Side-chain replacements in a nanobody against a PTS cellobiose-specific IIB component

The target is the cellobiose-specific IIB component of a PTS system from Bacillaceae.

Target sequence: MKRILLACSAGMSTSMVVSKMKKAAETLGEEYYIYAIPEGAIEEELQAHHDEVVVIMLGPQVRFARRATEKRAAPYGIPVDVMDVRLYGTADGEKLLQKALQLAKQRQ

Starting nanobody, numbered sequentially along the chain: EVQLQESGGGLVQAGGSLRLSCAASGSISSALAMGWYRQAPGKQREVVAVIYRDGSTAYVDSVKGRFTISRDNAKNTVYLQMNSLKPEDTAVYYCNVLTPGRGAKFEWGKGTLVTVSS

Predicted complex (target, then binder):
């Protein structure tokens, strides 16, 4: 199953964003595992699941880690982007999913 | 499980320097990441700097070139060297550690106050 990996800061909840993106994916009839981890855990996650991860979406509070995340994802060809702060803050799962899928297609 | 204690905070003039230390009660060699965060009056806690297990670092833009995070696994300690301090750096500074395992987990220190006077 393809994975959409969201990364968040310490003490931040992205559960609403994950829930809304899952709902949008169900509406499209597409199967994705959409989940969030702390950004510091990305390296370990990629070691375990890089075959399945198609995109990494960083929360706005972890924008500082974009370059480091891109370096870690580069060997696997996994695109990385920072979620738009307004879309994140309003939990606009449909637009966030659209952006994630757009980036995932660029992986090829 | 791991307890963290920050030290080195205090009052400093703008342009000055401070070095914060965060001592861990146990080994930090397996930590996925360790970091410094800060909370200014009336603001949410924000990241300052992170050091990852592989030794690489990341910083928020407002502190790049002024702050340096480092770790000493033998002493179970992480440091934040803060140079060219500005009044905007005034905050309570917290360290944390991200431990490995299912549901990777943060442990937080109690914080140390840094006040930068103009």
């Amino acid at each position: 199953m393809k994975r959409i990996l969201l990364a968040c800061s310490a003490g931040m909840s992205t559960s609403m964003v994950v829930s809304k993106m899952k709902k949008a994916a169900e509406t499209l009839g597409e199967e994705y595992y959409i989940y969030a981890i702390p950004e510091g855990a990305i390296e370990e996650e990629l070691q375990a699941h890089h075959d399945e991860v198609v995109v990494i979406m960083l929360g706005p509070q972890v924008r500082f880690a974009r370059r480091a995340t891109e370096k870690r994802a580069a060997p696997y060809g996994i695109p990385v982007d920072v979620m738009d702060v307004r879309l994140y803050g309003t939990a606009d799962g449909e637009k966030l999913l659209q952006k994630a899928l757009q980036l995932a297609k660029q992986r090829q | 499980e791991v307890q963290l204690q920050e030290s080195g905070g205090g009052l400093v003039q703008a342009g000055g320097s401070l070095r914060l230390s965060c001592a861990a009660s146990g080994s930090i060699s397996s930590a996925l990441a360790m970091g410094w965060y800060r909370q200014a009056p009336g603001k949410q806690r924000e990241v300052v700097a992170v050091i990852y297990r592989d030794g690489s670092t990341a910083y928020v833009d407002s502190v790049k070139g002024r702050f340096t995070i480092s770790r000493d696994n033998a002493k179970n300690t992480v440091y934040l060297q803060m140079n060219s301090l500005k009044p905007e750096d005034t905050a309570v500074y917290y360290c944390n550690v991200l431990t490995p395992g299912r549901g990777a987990k943060f442990e937080w220190g109690k914080g140390t106050l840094v006040t930068v006077s103009s």

All structures and binding changes described here are computational predictions, not measurements.

The starting nanobody serves as the reference, and the first candidate carries Y52R. In CDR2, Y52 hydrogen-bonds to target E39 and rests against E39, G40 and R72. The replacement is computed to be strongly unfavorable, and no reliable binding pose emerges. Arginine might pair with E39, but it probably loses the ring's packing and brings positive charge near target R72.

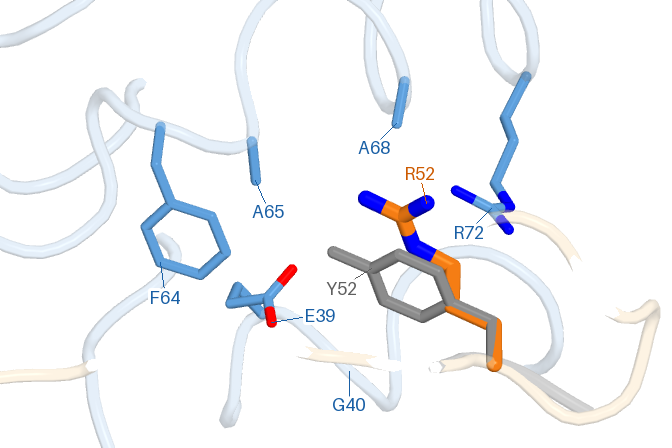
Y52R, overlaid on the reference pose near target E39, G40 and R72, with the old side chain gray, the new one orange and target residues blue. Only one of the repeated predictions is pictured each time, with dashes for its possible hydrogen bonds; the text follows the consensus of the predictions, so the two can differ.

L32V shortens a CDR1 side chain that lies against target A41 and E44. The modelled interaction gets much weaker, and the nanobody cannot be placed with confidence. Valine branches closer to the backbone than leucine and may fail to reach this helical surface.

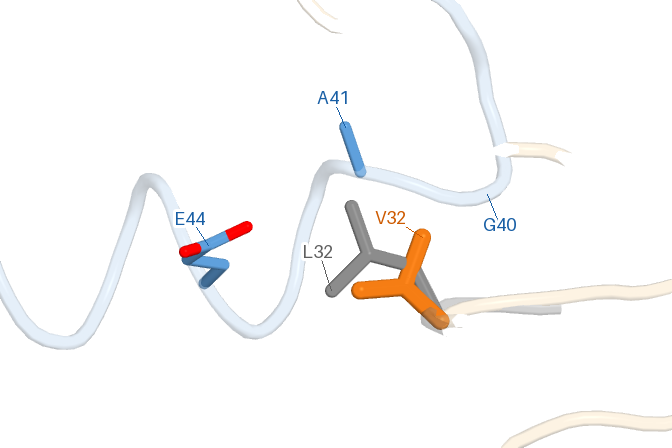
L32V beside target G40, A41 and E44.

R53I replaces a CDR2 arginine that only grazes target E44 and Q47. It is expected to reduce affinity sharply, leaving the pose uncertain. So light a contact hardly explains the loss, although a positive charge may be useful near this acidic stretch of the target.

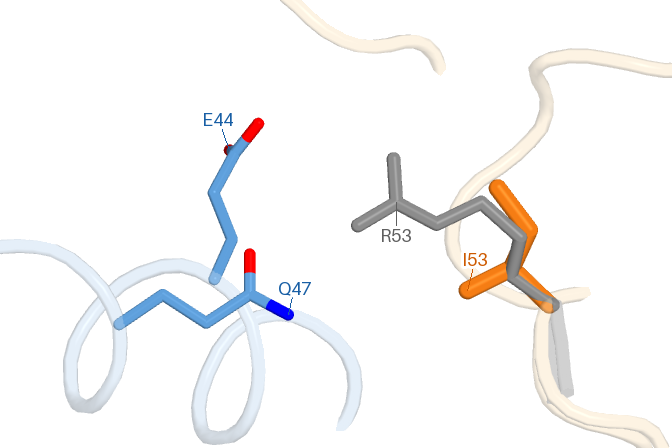
R53I, overlaid on the reference pose near target E44 and Q47.

V50L adds a carbon to a CDR2 residue that sits against target F64. This candidate is computed to be highly unfavorable and has no dependable pose. Both side chains are hydrophobic, so the likely problem is shape: leucine may need more room than the aromatic ring leaves.

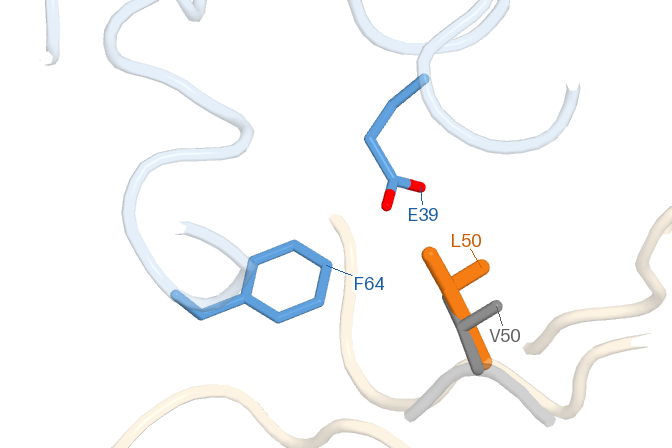
V50L beside target E39 and F64.

R53Y puts an aromatic ring in place of the arginine that skims target E44 and Q47. Predicted affinity is about unchanged, and the reference stays. The nanobody adopts a different pose, however, with Y53 lightly touching target V85 and R86. Arginine is thus not indispensable in the model, but this says little about whether tyrosine fits the original site.

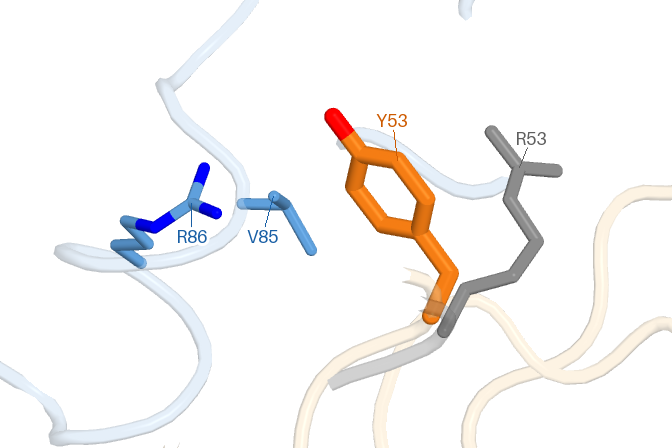
R53Y near target V85 and R86, with the reference nanobody overlaid on the candidate's pose.

L32F enlarges the CDR1 leucine that contacts target A41 and E44. The modelled interaction gets weaker. F32 still meets both residues, so the list of partners does not account for the decline. Taken with the valine result, it suggests that leucine's size and shape suit this spot better than either a shorter branch or a rigid ring.

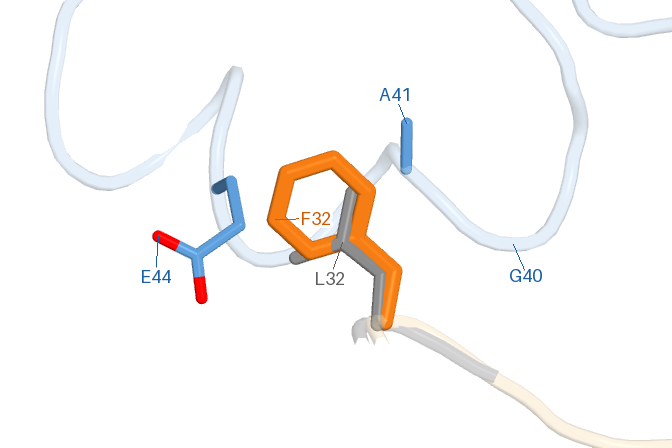
L32F beside target G40, A41 and E44.

Y59Q exchanges a CDR2 tyrosine at the fringe of target F64 for a polar amide. The replacement is computed to be neutral and is not kept. Q59 remains in marginal contact with F64, while nanobody V60 gains packing on F64 and Y52 loses its packing on target G40. These small shifts may offset each other.

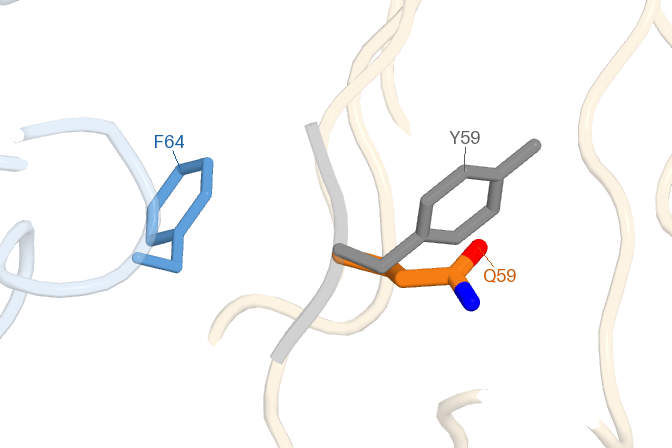
Y59Q beside target F64.

A33Q lengthens a CDR1 residue that just reaches target G40. It is expected to reduce affinity, and the model finds no convincing pose. Glycine lets a partner come close to the target's backbone, so there may be too little space here for glutamine.

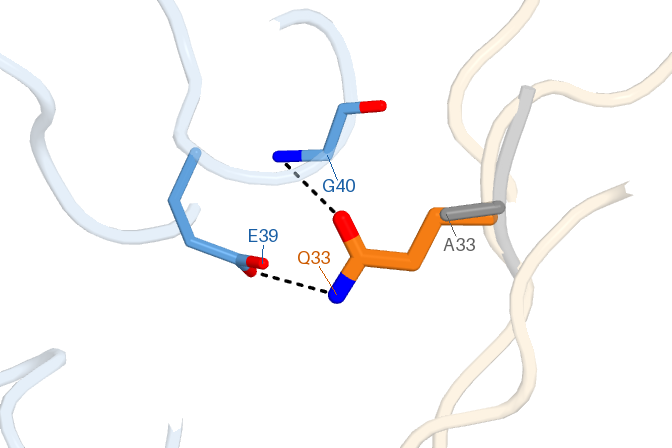
A33Q beside target E39 and G40.

A33S adds only a hydroxyl to the same alanine next to target G40. The modelled interaction holds roughly steady, and alanine is retained. S33 brushes G40 as before, and elsewhere nanobody K64 comes near the like-charged target R67. Tolerating serine but not glutamine is consistent with a size limit at position 33.

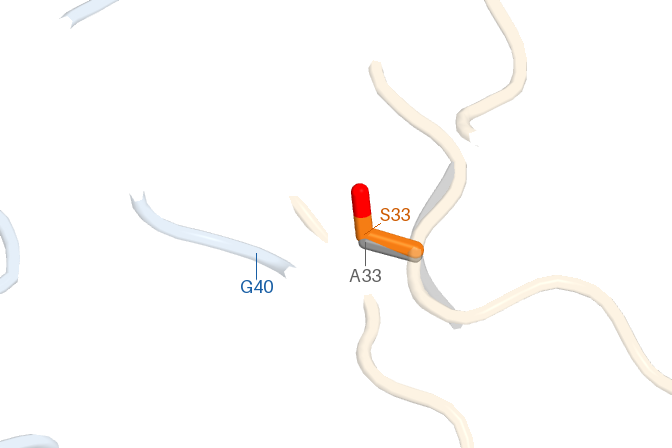
A33S beside target G40.

Y59W places a larger ring system where the CDR2 tyrosine makes glancing contact with target F64. The replacement is computed to be favorable, and this candidate becomes the reference. W59 touches F64 just as lightly, so the contacts offer no explanation for the gain.

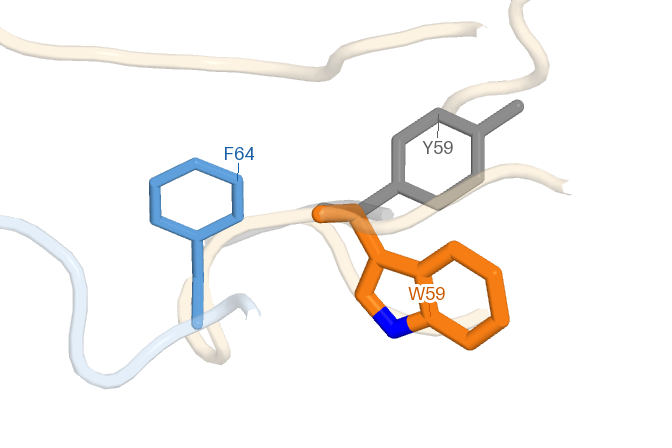
Y59W beside target F64.

W59M swaps that tryptophan, at the edge of target F64, for a flexible hydrophobic chain. Little change in affinity is expected, and W59 stays. M59 also grazes F64, while nanobody Y52 loses its packing on target G40. Since methionine does about as well as tryptophan, an aromatic ring does not seem to be required here.

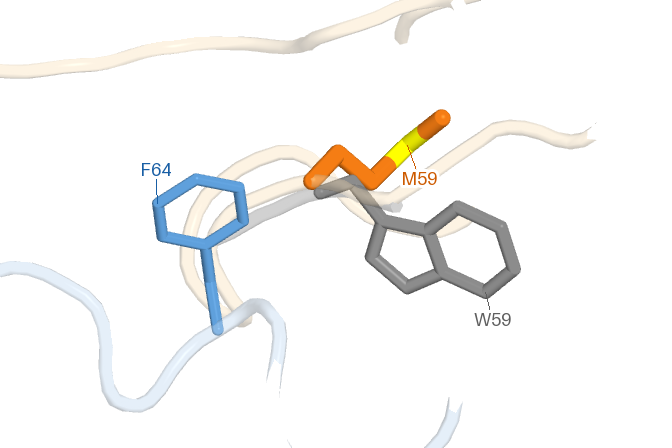
W59M beside target F64.

D54Y replaces the CDR2 aspartate that forms a salt bridge with target R72. The modelled interaction becomes far weaker, with no trustworthy pose. Tyrosine cannot supply the negative charge that complements arginine, and its bulk may also be hard to accommodate.

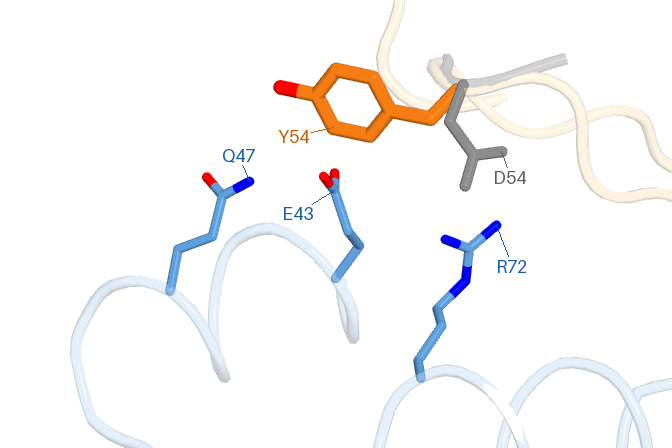
D54Y, overlaid on the reference pose near target E43, Q47 and R72.

S56L makes a hydrophobic residue of a CDR2 serine that hydrogen-bonds to target R72. This is expected to enhance affinity, and the reference now carries both Y59W and S56L. L56 gives up the hydrogen bond and settles against target A68 and K71, while framework residues Y37 and W108 lose their packing on target A10. Covering the alanine and the nonpolar stem of the lysine plausibly outweighs those losses, especially as an exposed hydrogen bond must compete with water.

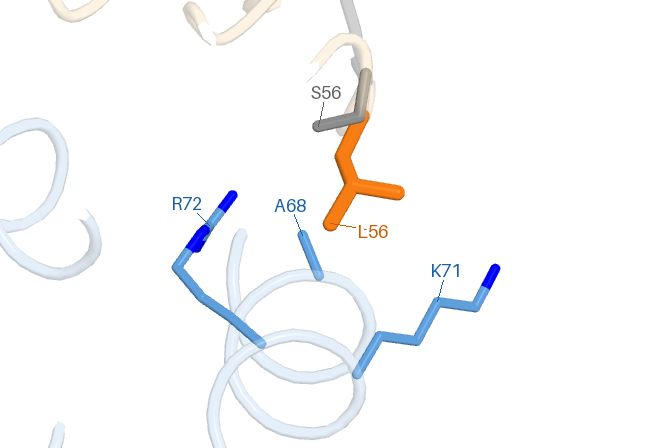
S56L beside target A68, K71 and R72.

P100Y changes a CDR3 proline that lightly touches target E44. The computed effect is very unfavorable. Y100 makes no lasting contact with the target. Elsewhere, nanobody Y52 packs against R72 and R53 forms a salt bridge with E44, but D54 approaches the like-charged target E43. Proline restricts the backbone, so removing it may reshape the loop and disturb how the nanobody sits.

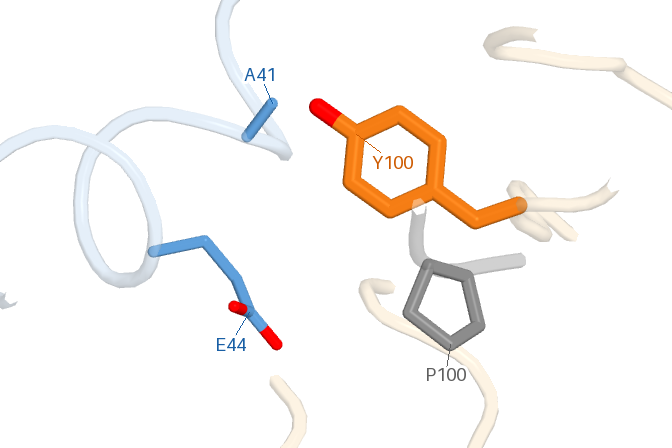
P100Y near target A41 and E44.

L98A trims a CDR3 leucine that covers target G40 and A41. A large drop in affinity is predicted. A98 has no stable target contact, and new packing between nanobody L56 and target R72 does not compensate. These small target residues present a shallow surface that alanine is probably too short to reach.

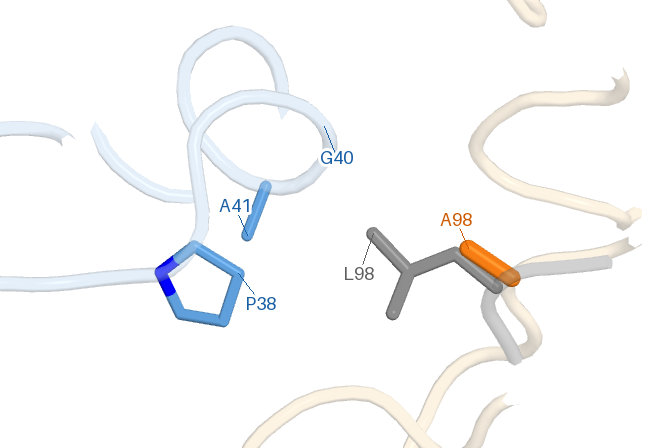
L98A near target P38, G40 and A41.

G101N gives a side chain to a CDR3 glycine in faint contact with target E44. The modelled interaction is essentially the same, so the reference is unchanged. N101 makes no persistent contact with the target, which suggests that this position contributes little directly.

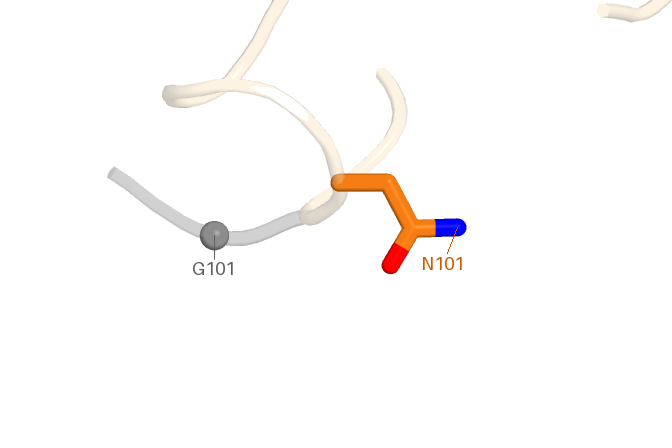
G101N, with the reference nanobody overlaid on the candidate's pose and no target residue close enough to be drawn.

The best design overall combines Y59W and S56L. Its interface is predicted with confidence, and its computed interaction is much stronger than that of the starting nanobody.

Final sequence: EVQLQESGGGLVQAGGSLRLSCAASGSISSALAMGWYRQAPGKQREVVAVIYRDGLTAWVDSVKGRFTISRDNAKNTVYLQMNSLKPEDTAVYYCNVLTPGRGAKFEWGKGTLVTVSS

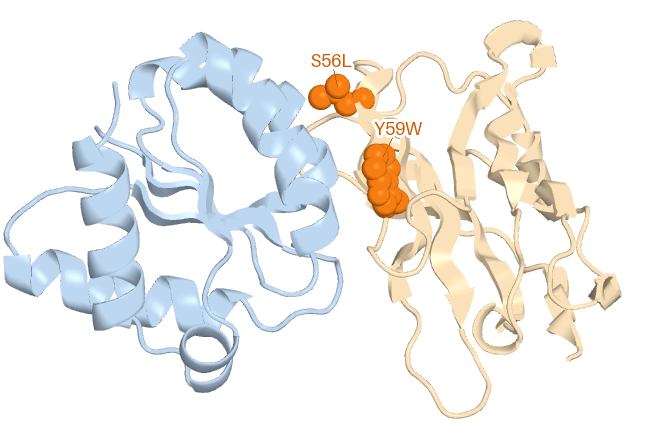
The final complex, with the target pale blue, the nanobody pale orange and the side chains that differ from the start shown as orange spheres.

The predictions favor a binder that fits closely over the target helix running from E39 to E44. Nanobody Y52 provides both a ring and a hydrogen bond at E39 and G40, while leucines at 32 and 98 cover G40, A41 and E44 between them. Position 33 does best when small. A second hydrophobic patch gathers nanobody V47, V50 and A58 around target F64, and L56 extends the contact to A68 and K71. F106 adds packing on target A10. At position 59, tryptophan is favored over tyrosine and methionine performs similarly to tryptophan, for reasons the contacts do not reveal.

Charge pairing completes the final model, with nanobody D54 bridging to target R72 and R53 to target E43. The predictions argue for keeping the acid at 54 and the proline at 100, and against arginine at 52, isoleucine at 53, shortening either leucine at 32 or 98, or adding bulk at 32 or 50. Extra hydrophobic surface is favored where there appears to be room for it, as at position 56, provided the close-fitting center stays intact.